Antibody substitutions at the interface with TonB

The target was the energy transducer TonB from Caulobacteraceae: MKKPGAGELARYYPESAMRRGVPGGATLNCIVAANGSVGGCVVVAESPAGEGFGPAALKLARYFRLNPQLENGQTVDGASVRIPIRFSLGE

The starting antibody Fv, numbered sequentially along each chain, was: VH: EVKLVESGGGLGQPGGSLRLSCATSGFTLRRYHMNWARQPPGKALEWLGFIASPSFGSTTEYSASVKGRFTISRDNSQGILYLQMNTLRAEDSATYYCARDYLKTIDYWGQGTSVTVSS VL: DVLMTQTPLSLPVSLGDQASISCRFSQSHLPEDDDNLFEWYLQKSGQSPKLLIYKASNRASGVPDRFSGSGSGTDFTLKISRVEAEDLGVYYCFQSFEFPFTFGGGTKLEIK

Predicted complex (target, then binder):
Amino acid sequence: MKKPGAGELARYYPESAMRRGVPGGATLNCIVAANGSVGGCVVVAESPAGEGFGPAALKLARYFRLNPQLENGQTVDGASVRIPIRFSLGE
Amino acid sequence: EVKLVESGGGLGQPGGSLRLSCATSGFTLRRYHMNWARQPPGKALEWLGFIASPSFGSTTEYSASVKGRFTISRDNSQGILYLQMNTLRAEDSATYYCARDYLKTIDYWGQGTSVTVSS
Amino acid sequence: DVLMTQTPLSLPVSLGDQASISCRFSQSHLPEDDDNLFEWYLQKSGQSPKLLIYKASNRASGVPDRFSGSGSGTDFTLKISRVEAEDLGVYYCFQSFEFPFTFGGGTKLEIK
Repeated sequence: MKKPGAGELARYYPESAMRRGVPGGATLNCIVAANGSVGGCVVVAESPAGEGFGPAALKLARYFRLNPQLENGQTVDGASVRIPIRFSLGE
Repeated sequence: EVKLVESGGGLGQPGGSLRLSCATSGFTLRRYHMNWARQPPGKALEWLGFIASPSFGSTTEYSASVKGRFTISRDNSQGILYLQMNTLRAEDSATYYCARDYLKTIDYWGQGTSVTVSS
Repeated sequence: DVLMTQTPLSLPVSLGDQASISCRFSQSHLPEDDDNLFEWYLQKSGQSPKLLIYKASNRASGVPDRFSGSGSGTDFTLKISRVEAEDLGVYYCFQSFEFPFTFGGGTKLEIK
């Protein structure tokens, strides 16, 4: 299991939201390949709307490696998953 | 204009320490991510590490060659970036560069400071 | 880690020639997006690197239009349409798709 680290989240934070100090996030629906990579992602939720968190989350999809889950003992190719991604500002 | 000036290089001993400084001017350091890279004599450039702006807790990432031995830090009020080099090895001999990271691009480099670690 | 193969290692030219330098990534799943976090740098003898091309195809400020970058996915190319004396030096490609970031091995552009 692998997800974006703090460095990736910092690099992909929407610029206008960062300047305005606005935290937020998005939820993606993605397809998990047998090797654990994700693709075919669409934004299914974004909060707050209009700050760019959806597009930013899509760019972060490359950094996920999920377990290809098993159905009846078989690695799942094409399984659907919801992935919440949060962007926050620290000090 | 944007200017980066490294200092603190020189002769080091194996197992010893050096601290490099990168003085910045012409931009507000706290708003930028920063990188360090090095170049051994006659060899290719090597990326060493990244430090995020304080808005992201100044989180760091390192190459495997220096992780656990080198530490990047920043003094945003003074506009200075640091590279603390511990447990020096002969293969750490290189010219060291600091570089600015803007919009996921390394756009400006310093002039470099030379470090020689005796074998 | 992302491994990059930069070719050629040495590129002898006459002034006025076209030059072409390539970088190829080791394969792995590469994301589909428009960032192409890939740069080209020129390092002249005794100098620090200078940015030529960012995001694969955008010229940095002050870079002449004889330089062009192209590519996506795993294959990227820098072209110089007519080499001038000021273009001599070592060219490096660089990826920042994922940590750790990596440079190519360099291409020395030099006079025949």

All structures and effects on binding described here came from computation, not experiment.

The first round put leucine in place of heavy Phe50 and Phe56, tyrosine in place of light Pro31 and serine in place of light Phe101. Phe50 and Phe101 had rested against target Arg11, Pro31 against Arg62, and Phe56 against Ala10, Tyr13, Met18 and Leu89. Predicted binding was far weaker, and the starting design remained the template. The complex could not be modelled reliably, so the cause was unclear, though losing so much aromatic surface was a reasonable suspect.

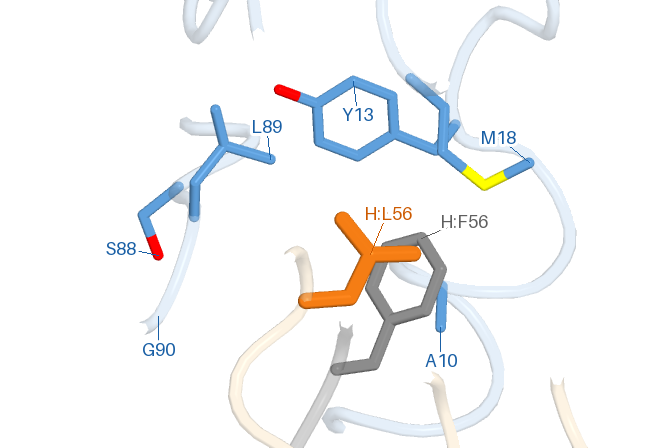
Leucine in place of heavy Phe56 near Ala10, Tyr13, Met18 and Leu89, with the old side chain gray, the new one orange and target residues blue. These views use one predicted model apiece and draw its polar contacts as dashes; a bond that most other predictions lack is treated as absent in the text.

Round two tried glutamate in place of heavy Asp101, a CDR-H3 residue with no consistent hold on TonB. Predicted affinity increased, and this became the template. Glu101 formed a salt bridge with target Arg11, and the backbone of heavy Lys104 gained a hydrogen bond to the same arginine. The extra methylene probably brought the carboxylate within reach.

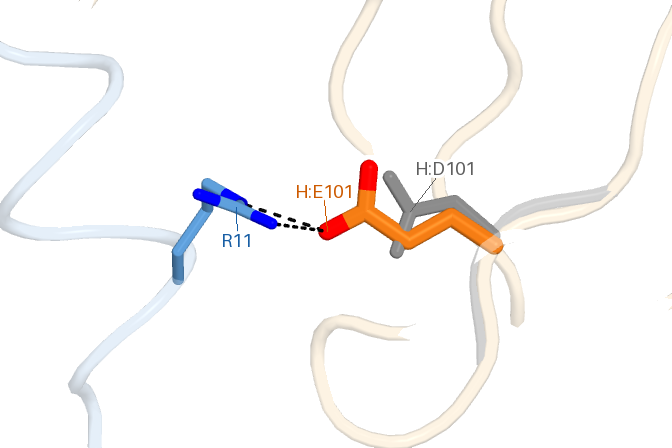
Glutamate in place of heavy Asp101, with target Arg11.

Round three tested tyrosine alone in place of light Pro31, which lay against target Arg62 from CDR-L1. The prediction was essentially unchanged, so proline stayed. Tyrosine leaned on the same arginine, apparently trading one contact for an equivalent one.

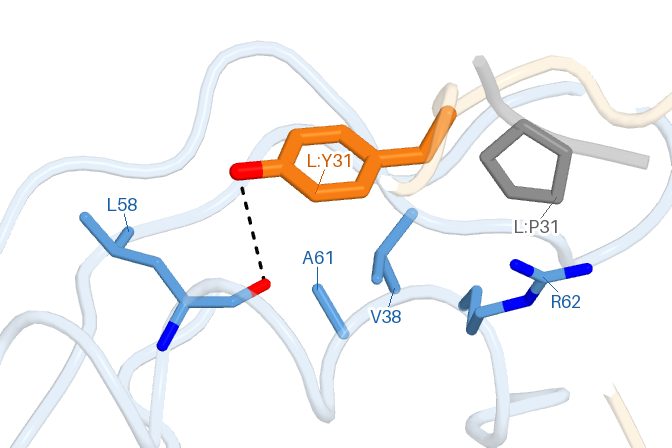
Tyrosine in place of light Pro31, near target Leu58, Ala61 and Arg62.

In round four, lysine went in place of heavy Tyr102, which only grazed target Glu15. The design came out ahead in the prediction and became the template. Lys102 made no lasting contact with TonB, so the contacts did not explain the gain.

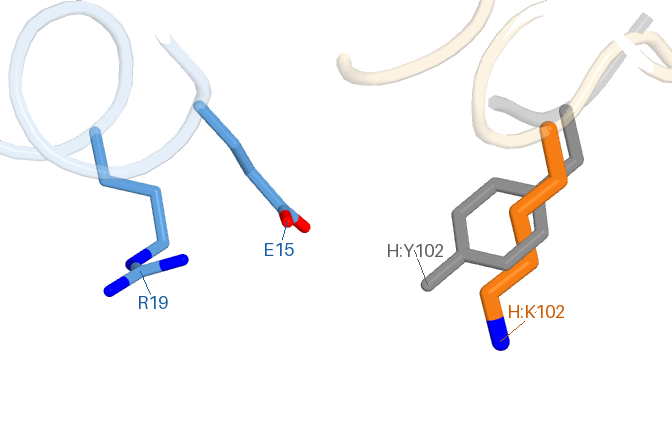
Lysine in place of heavy Tyr102, with target Glu15 and Arg19.

Round five put threonine in place of light Ser96, a CDR-L3 residue that hydrogen-bonded to target Arg11 through both backbone and side chain. Predicted binding held level, and serine was retained. Threonine also carries a hydroxyl and made the same bonds, with no evident benefit from its methyl group.

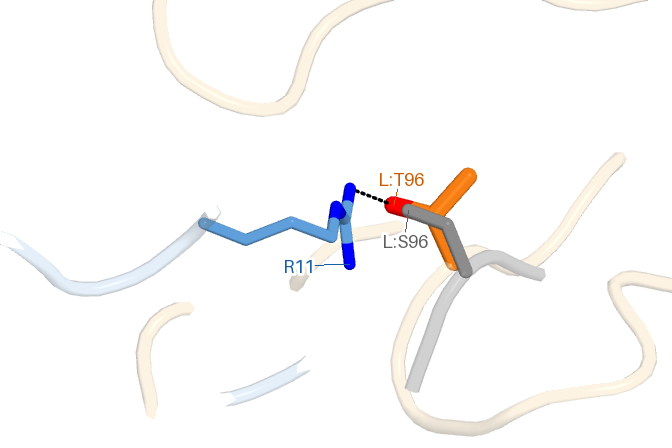
Threonine in place of light Ser96, with target Arg11.

Round six combined asparagine in place of heavy Gly57 with tyrosine in place of light Pro31. In this template, neither old residue touched TonB consistently. The modelled interface improved, and both substitutions were carried forward. Asn57 brushed target Gly90, while Tyr31 settled against Arg62. Tyrosine alone had been neutral, but on an earlier template, so neither substitution could take sole credit.

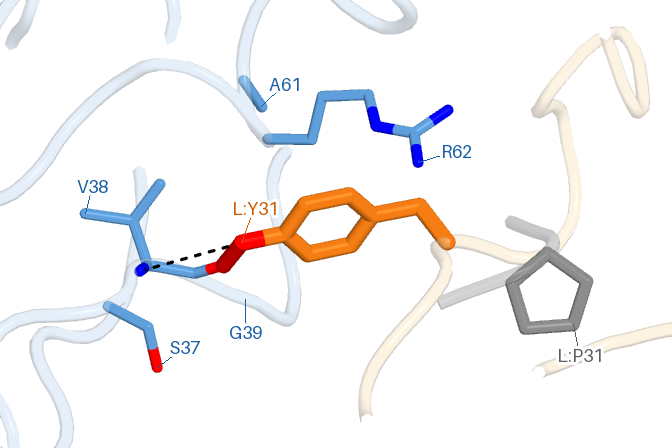
Tyrosine in place of light Pro31, near target Val38, Ala61 and Arg62.

Round seven introduced tyrosine in place of heavy Phe56, histidine in place of heavy Lys104, phenylalanine in place of light Tyr31 and threonine in place of light Asp35. Phe56 had occupied the patch formed by target Ala10, Tyr13, Met18 and Leu89. Lys104 had lain along Arg11 and Tyr12, Tyr31 had touched Arg62, and Asp35 had formed a salt bridge with Lys59. Predicted affinity decreased sharply, and the template stood. Tyr56 lost Leu89, Phe31 only skimmed Arg62, and Thr35 left Lys59. His104 gained a hydrogen bond to the Arg11 backbone but lost Tyr12, and light Ser96 gave up its side-chain bond to Arg11. These losses may have added up.

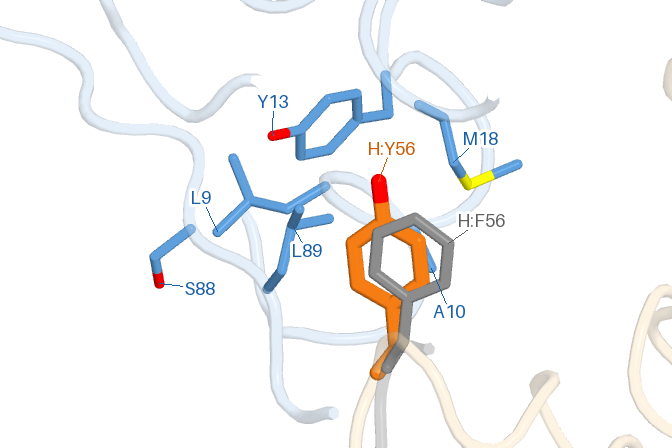
Tyrosine in place of heavy Phe56, among target Ala10, Tyr13, Met18 and Leu89.

Round eight placed isoleucine at heavy Phe50 and glycine at heavy Thr59, CDR-H2 residues that had met target Arg11 and Ala6 respectively. This design fell far behind in the prediction and was dropped. Ile50 did not hold Arg11, and Gly59 came only lightly against Ala6 and Gly7. The antibody shifted, making some new contacts elsewhere while heavy His33 lost Ala10 and Arg11. The flat ring and the threonine may together have helped seat the heavy chain on this helical surface.

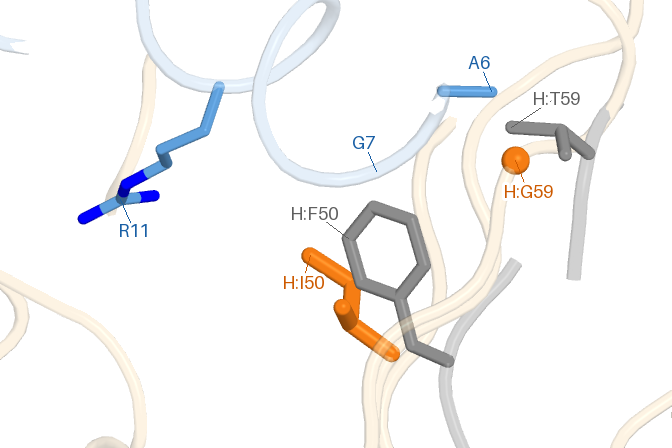
Isoleucine in place of heavy Phe50 and glycine in place of heavy Thr59, with target Ala6, Gly7 and Arg11.

Round nine tried aspartate in place of light Phe101, whose CDR-L3 ring rested on target Arg11. Predicted binding was weaker, and phenylalanine stayed. Aspartate did form a salt bridge with Arg11, but that arginine lost its contact with heavy His33 and its hydrogen bonds to the backbones of heavy Lys104 and light Ser96. The ring probably held Arg11 in position for its other partners, a job that opposite charge alone could not do.

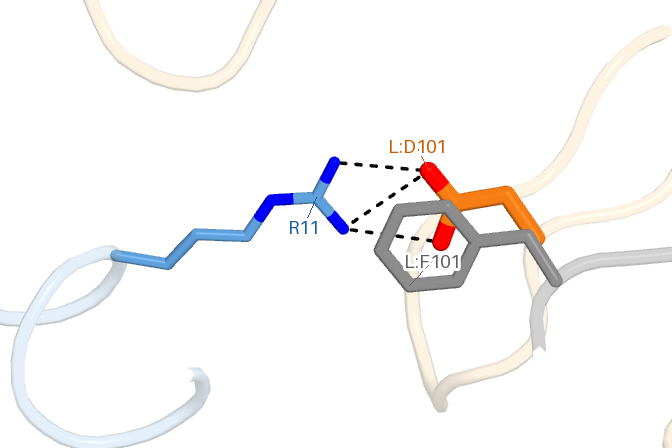
Aspartate in place of light Phe101, with target Arg11.

Round ten brought arginine in place of heavy Lys104, glycine in place of light Asp33 and Asp35, and isoleucine in place of light Phe101. Lys104 had contacted target Arg11 and Tyr12, Asp33 had grazed Leu58 and Lys59, Asp35 had paired with Lys59, and Phe101 had covered Arg11. The modelled interface deteriorated, leaving the template as it was. The glycines and isoleucine all lost contact, and light Ser96 lost its side-chain bond to Arg11. Arg104 kept the lysine's contacts and added a bond to the Arg11 backbone, but brought positive charge near Lys59. Removing the acids and the ring plausibly outweighed that new bond.

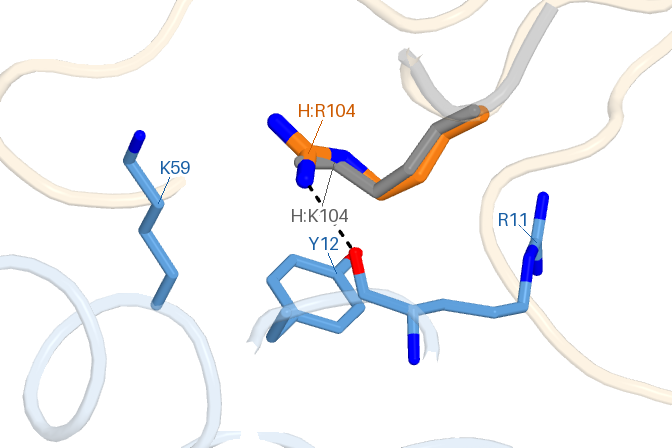
Arginine in place of heavy Lys104, with target Arg11, Tyr12 and Lys59.

Round eleven put arginine in place of heavy Leu103 and, in the light chain, threonine in place of Ser96, glutamate in place of Phe97 and phenylalanine in place of Glu98. Leu103 had lain against target Glu15, and Ser96 had bonded to Arg11. Phe97 had touched Arg62 and made a backbone hydrogen bond to Tyr63, while Glu98 had only brushed Lys2 and Tyr63. Predicted affinity increased, and all four entered the template. Arg103 added a salt bridge with Glu15 and Glu97 one with Arg62, each preserving the old contacts. Phe98 lay against Arg62 and Tyr63, and Thr96 behaved like serine. Better matching of charge and aromatic surface probably helped, though the contributions could not be separated.

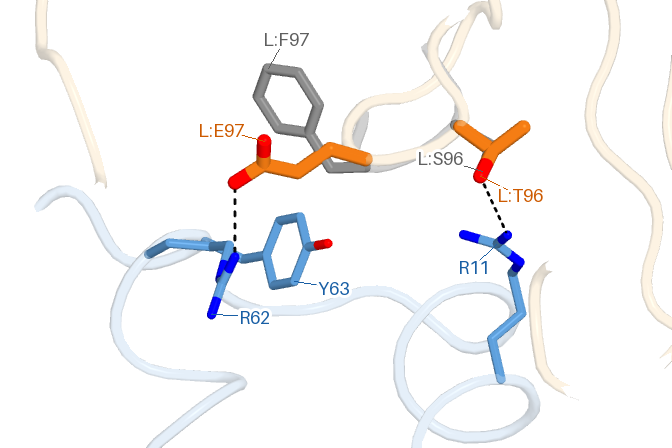
Glutamate in place of light Phe97 and threonine in place of light Ser96, with target Arg11, Arg62 and Tyr63.

Round twelve tested alanine in place of heavy Ser55, arginine in place of heavy Lys104, glutamate in place of light Leu37 and leucine in place of light Glu97. Ser55 had shared a backbone hydrogen bond with target Gly90, Lys104 had engaged Arg11 and Tyr12, Leu37 had skimmed the same pair, and Glu97 had bound Arg62 and Tyr63. Predicted binding was about the same, and none was kept. Ala55 preserved the backbone bond, Glu37 grazed only Tyr12, and Arg104 again bonded to the Arg11 backbone while approaching Lys59. Leu97 gave up the salt bridge, while light Tyr31 gained contacts with Val38 and Ala61. Either the bridge was dispensable or gains offset its loss.

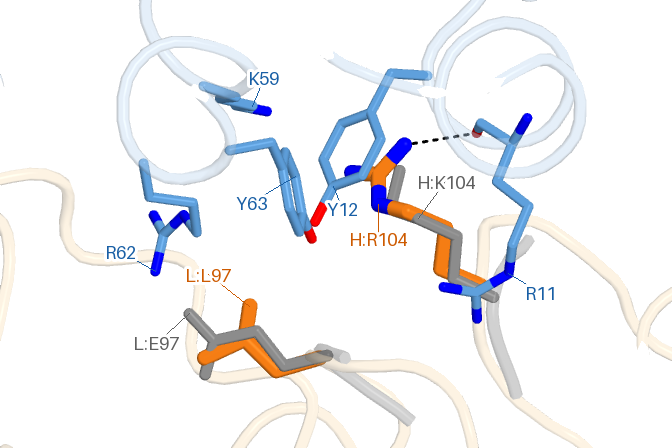
Arginine in place of heavy Lys104 and leucine in place of light Glu97, with target Arg11, Tyr12, Lys59, Arg62 and Tyr63.

Round thirteen paired alanine in place of heavy Ser55, the backbone partner of target Gly90, with histidine in place of light Phe98, which touched Arg62 and Tyr63. The design drew level in the prediction and was not adopted. Ala55 kept Gly90 and added a backbone bond to Glu91. His98 held Tyr63 but lost Arg62, and light Tyr31 again reached Val38 and Ala61, so small gains and losses may have cancelled.

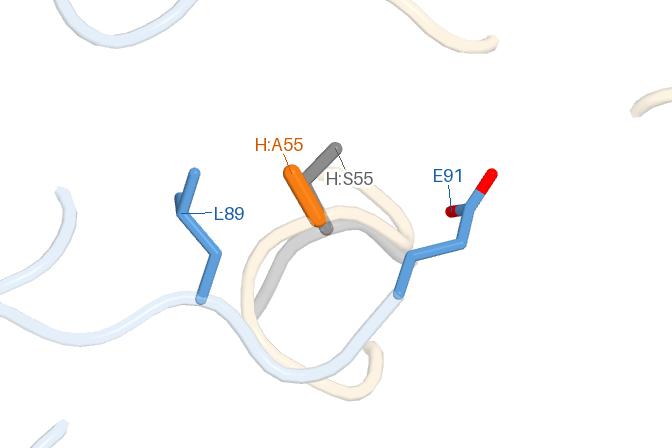
Alanine in place of heavy Ser55, near target Leu89 and Glu91.

In round fourteen, histidine went in place of heavy Arg103, the salt-bridge partner of target Glu15. Predicted affinity hardly moved, and arginine stayed. His103 hydrogen-bonded to Glu15, suggesting that a polar partner could serve there without a full positive charge.

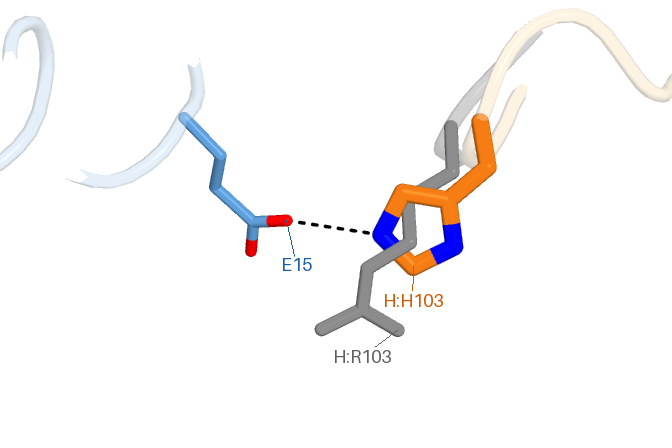
Histidine in place of heavy Arg103, with target Glu15.

Round fifteen put leucine in place of heavy Phe50, tyrosine in place of heavy Arg103, aspartate in place of light Tyr31 and leucine in place of light Asp35. Phe50 had rested on target Arg11, Arg103 and Asp35 had paired with Glu15 and Lys59, and Tyr31 had hydrogen-bonded to Arg65 and the Arg62 backbone. The modelled interface deteriorated greatly, and the design was set aside. Tyr103 spread over Glu15, Met18 and Arg19, and light Lys55 took up a salt bridge with Glu15, but the other three new residues made no lasting contact. Heavy His33 lost Ala10 and Arg11, as it had in round eight, which cast suspicion on the loss of Phe50 without isolating it.

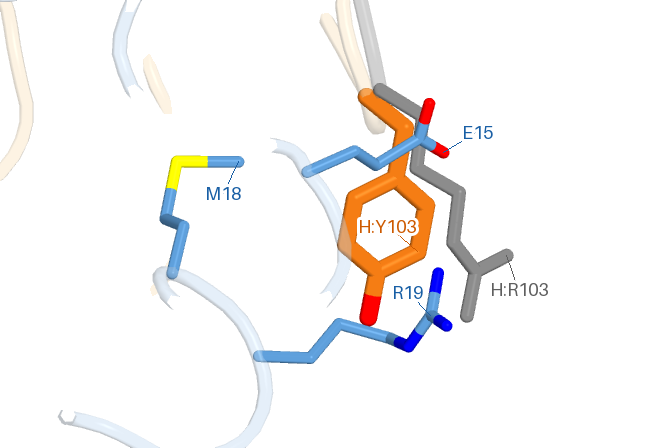
Tyrosine in place of heavy Arg103, with the old binder laid onto the new pose beside target Glu15, Met18 and Arg19.

Round sixteen tried glutamate in place of heavy Ser55, whose backbone bonded to target Gly90. Predicted binding was little changed, and serine remained. The bond survived, and heavy Pro54 came against Glu91. Glu55 sat near that same acidic residue at no apparent net cost.

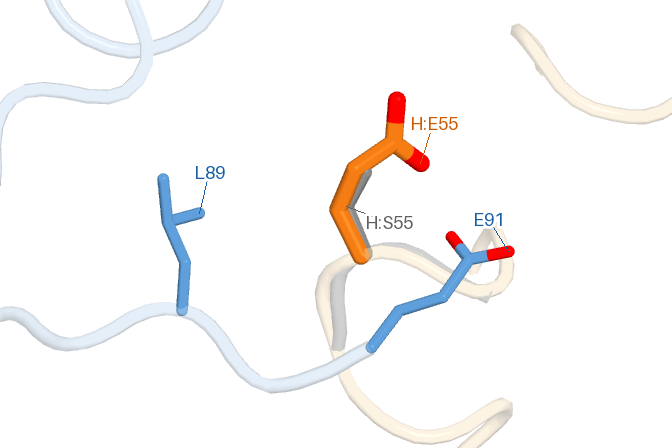
Glutamate in place of heavy Ser55, near target Leu89 and Glu91.

Round seventeen put phenylalanine in place of the same heavy Ser55, beside target Gly90. It came out even in the prediction, and the template was kept. The backbone bond persisted and the ring added no contact, suggesting that this position worked through its main chain.

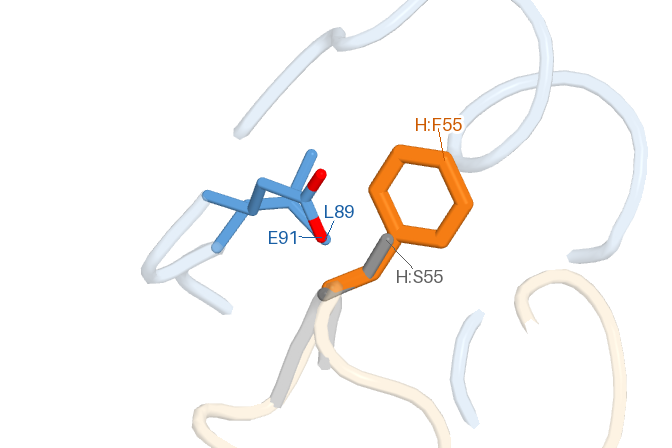
Phenylalanine in place of heavy Ser55, near target Leu89 and Glu91.

The best design was the template from round eleven, with far stronger predicted binding than the start. It carried heavy Asn57, Glu101, Lys102 and Arg103, and light Tyr31, Thr96, Glu97 and Phe98: VH: EVKLVESGGGLGQPGGSLRLSCATSGFTLRRYHMNWARQPPGKALEWLGFIASPSFNSTTEYSASVKGRFTISRDNSQGILYLQMNTLRAEDSATYYCAREKRKTIDYWGQGTSVTVSS VL: DVLMTQTPLSLPVSLGDQASISCRFSQSHLYEDDDNLFEWYLQKSGQSPKLLIYKASNRASGVPDRFSGSGSGTDFTLKISRVEAEDLGVYYCFQTEFFPFTFGGGTKLEIK

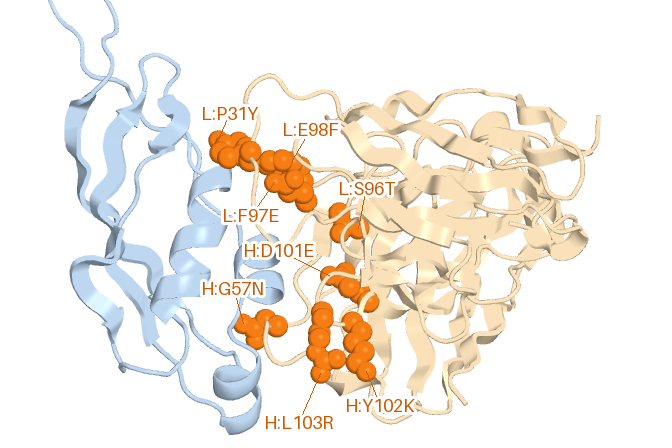
The whole final complex, with TonB pale blue, the antibody pale orange and side chains that differ from the start as orange spheres.

The predictions favored, above all, enclosing target Arg11. That meant rings at heavy His33 and Phe50 and light Phe99 and Phe101, an acid long enough to reach it at heavy 101, a small hydroxyl side chain at light 96, and the backbone of heavy Lys104. Nearby, they favored phenylalanine at heavy 56 against Ala10, Tyr13, Met18 and Leu89, and arginine or histidine at heavy 103 opposite Glu15. Lysine at heavy 102 helped for reasons the contacts did not reveal.

Around target Lys59, Arg62 and Tyr63, the favored design mixed acids with rings: light Asp33, Asp34, Asp35 and Glu97 beside Tyr31 and Phe98. Light 97 and 98 appeared to allow alternatives, and heavy 55 accepted every side chain tried while keeping its backbone bond to Gly90.

The predictions argued against trading the ring of light Phe101 for a charge, even one that made a salt bridge. Every design that replaced heavy Phe50, heavy Phe56 or light Asp35 also fell behind, although always with other substitutions present, so those residues are best preserved until tested alone.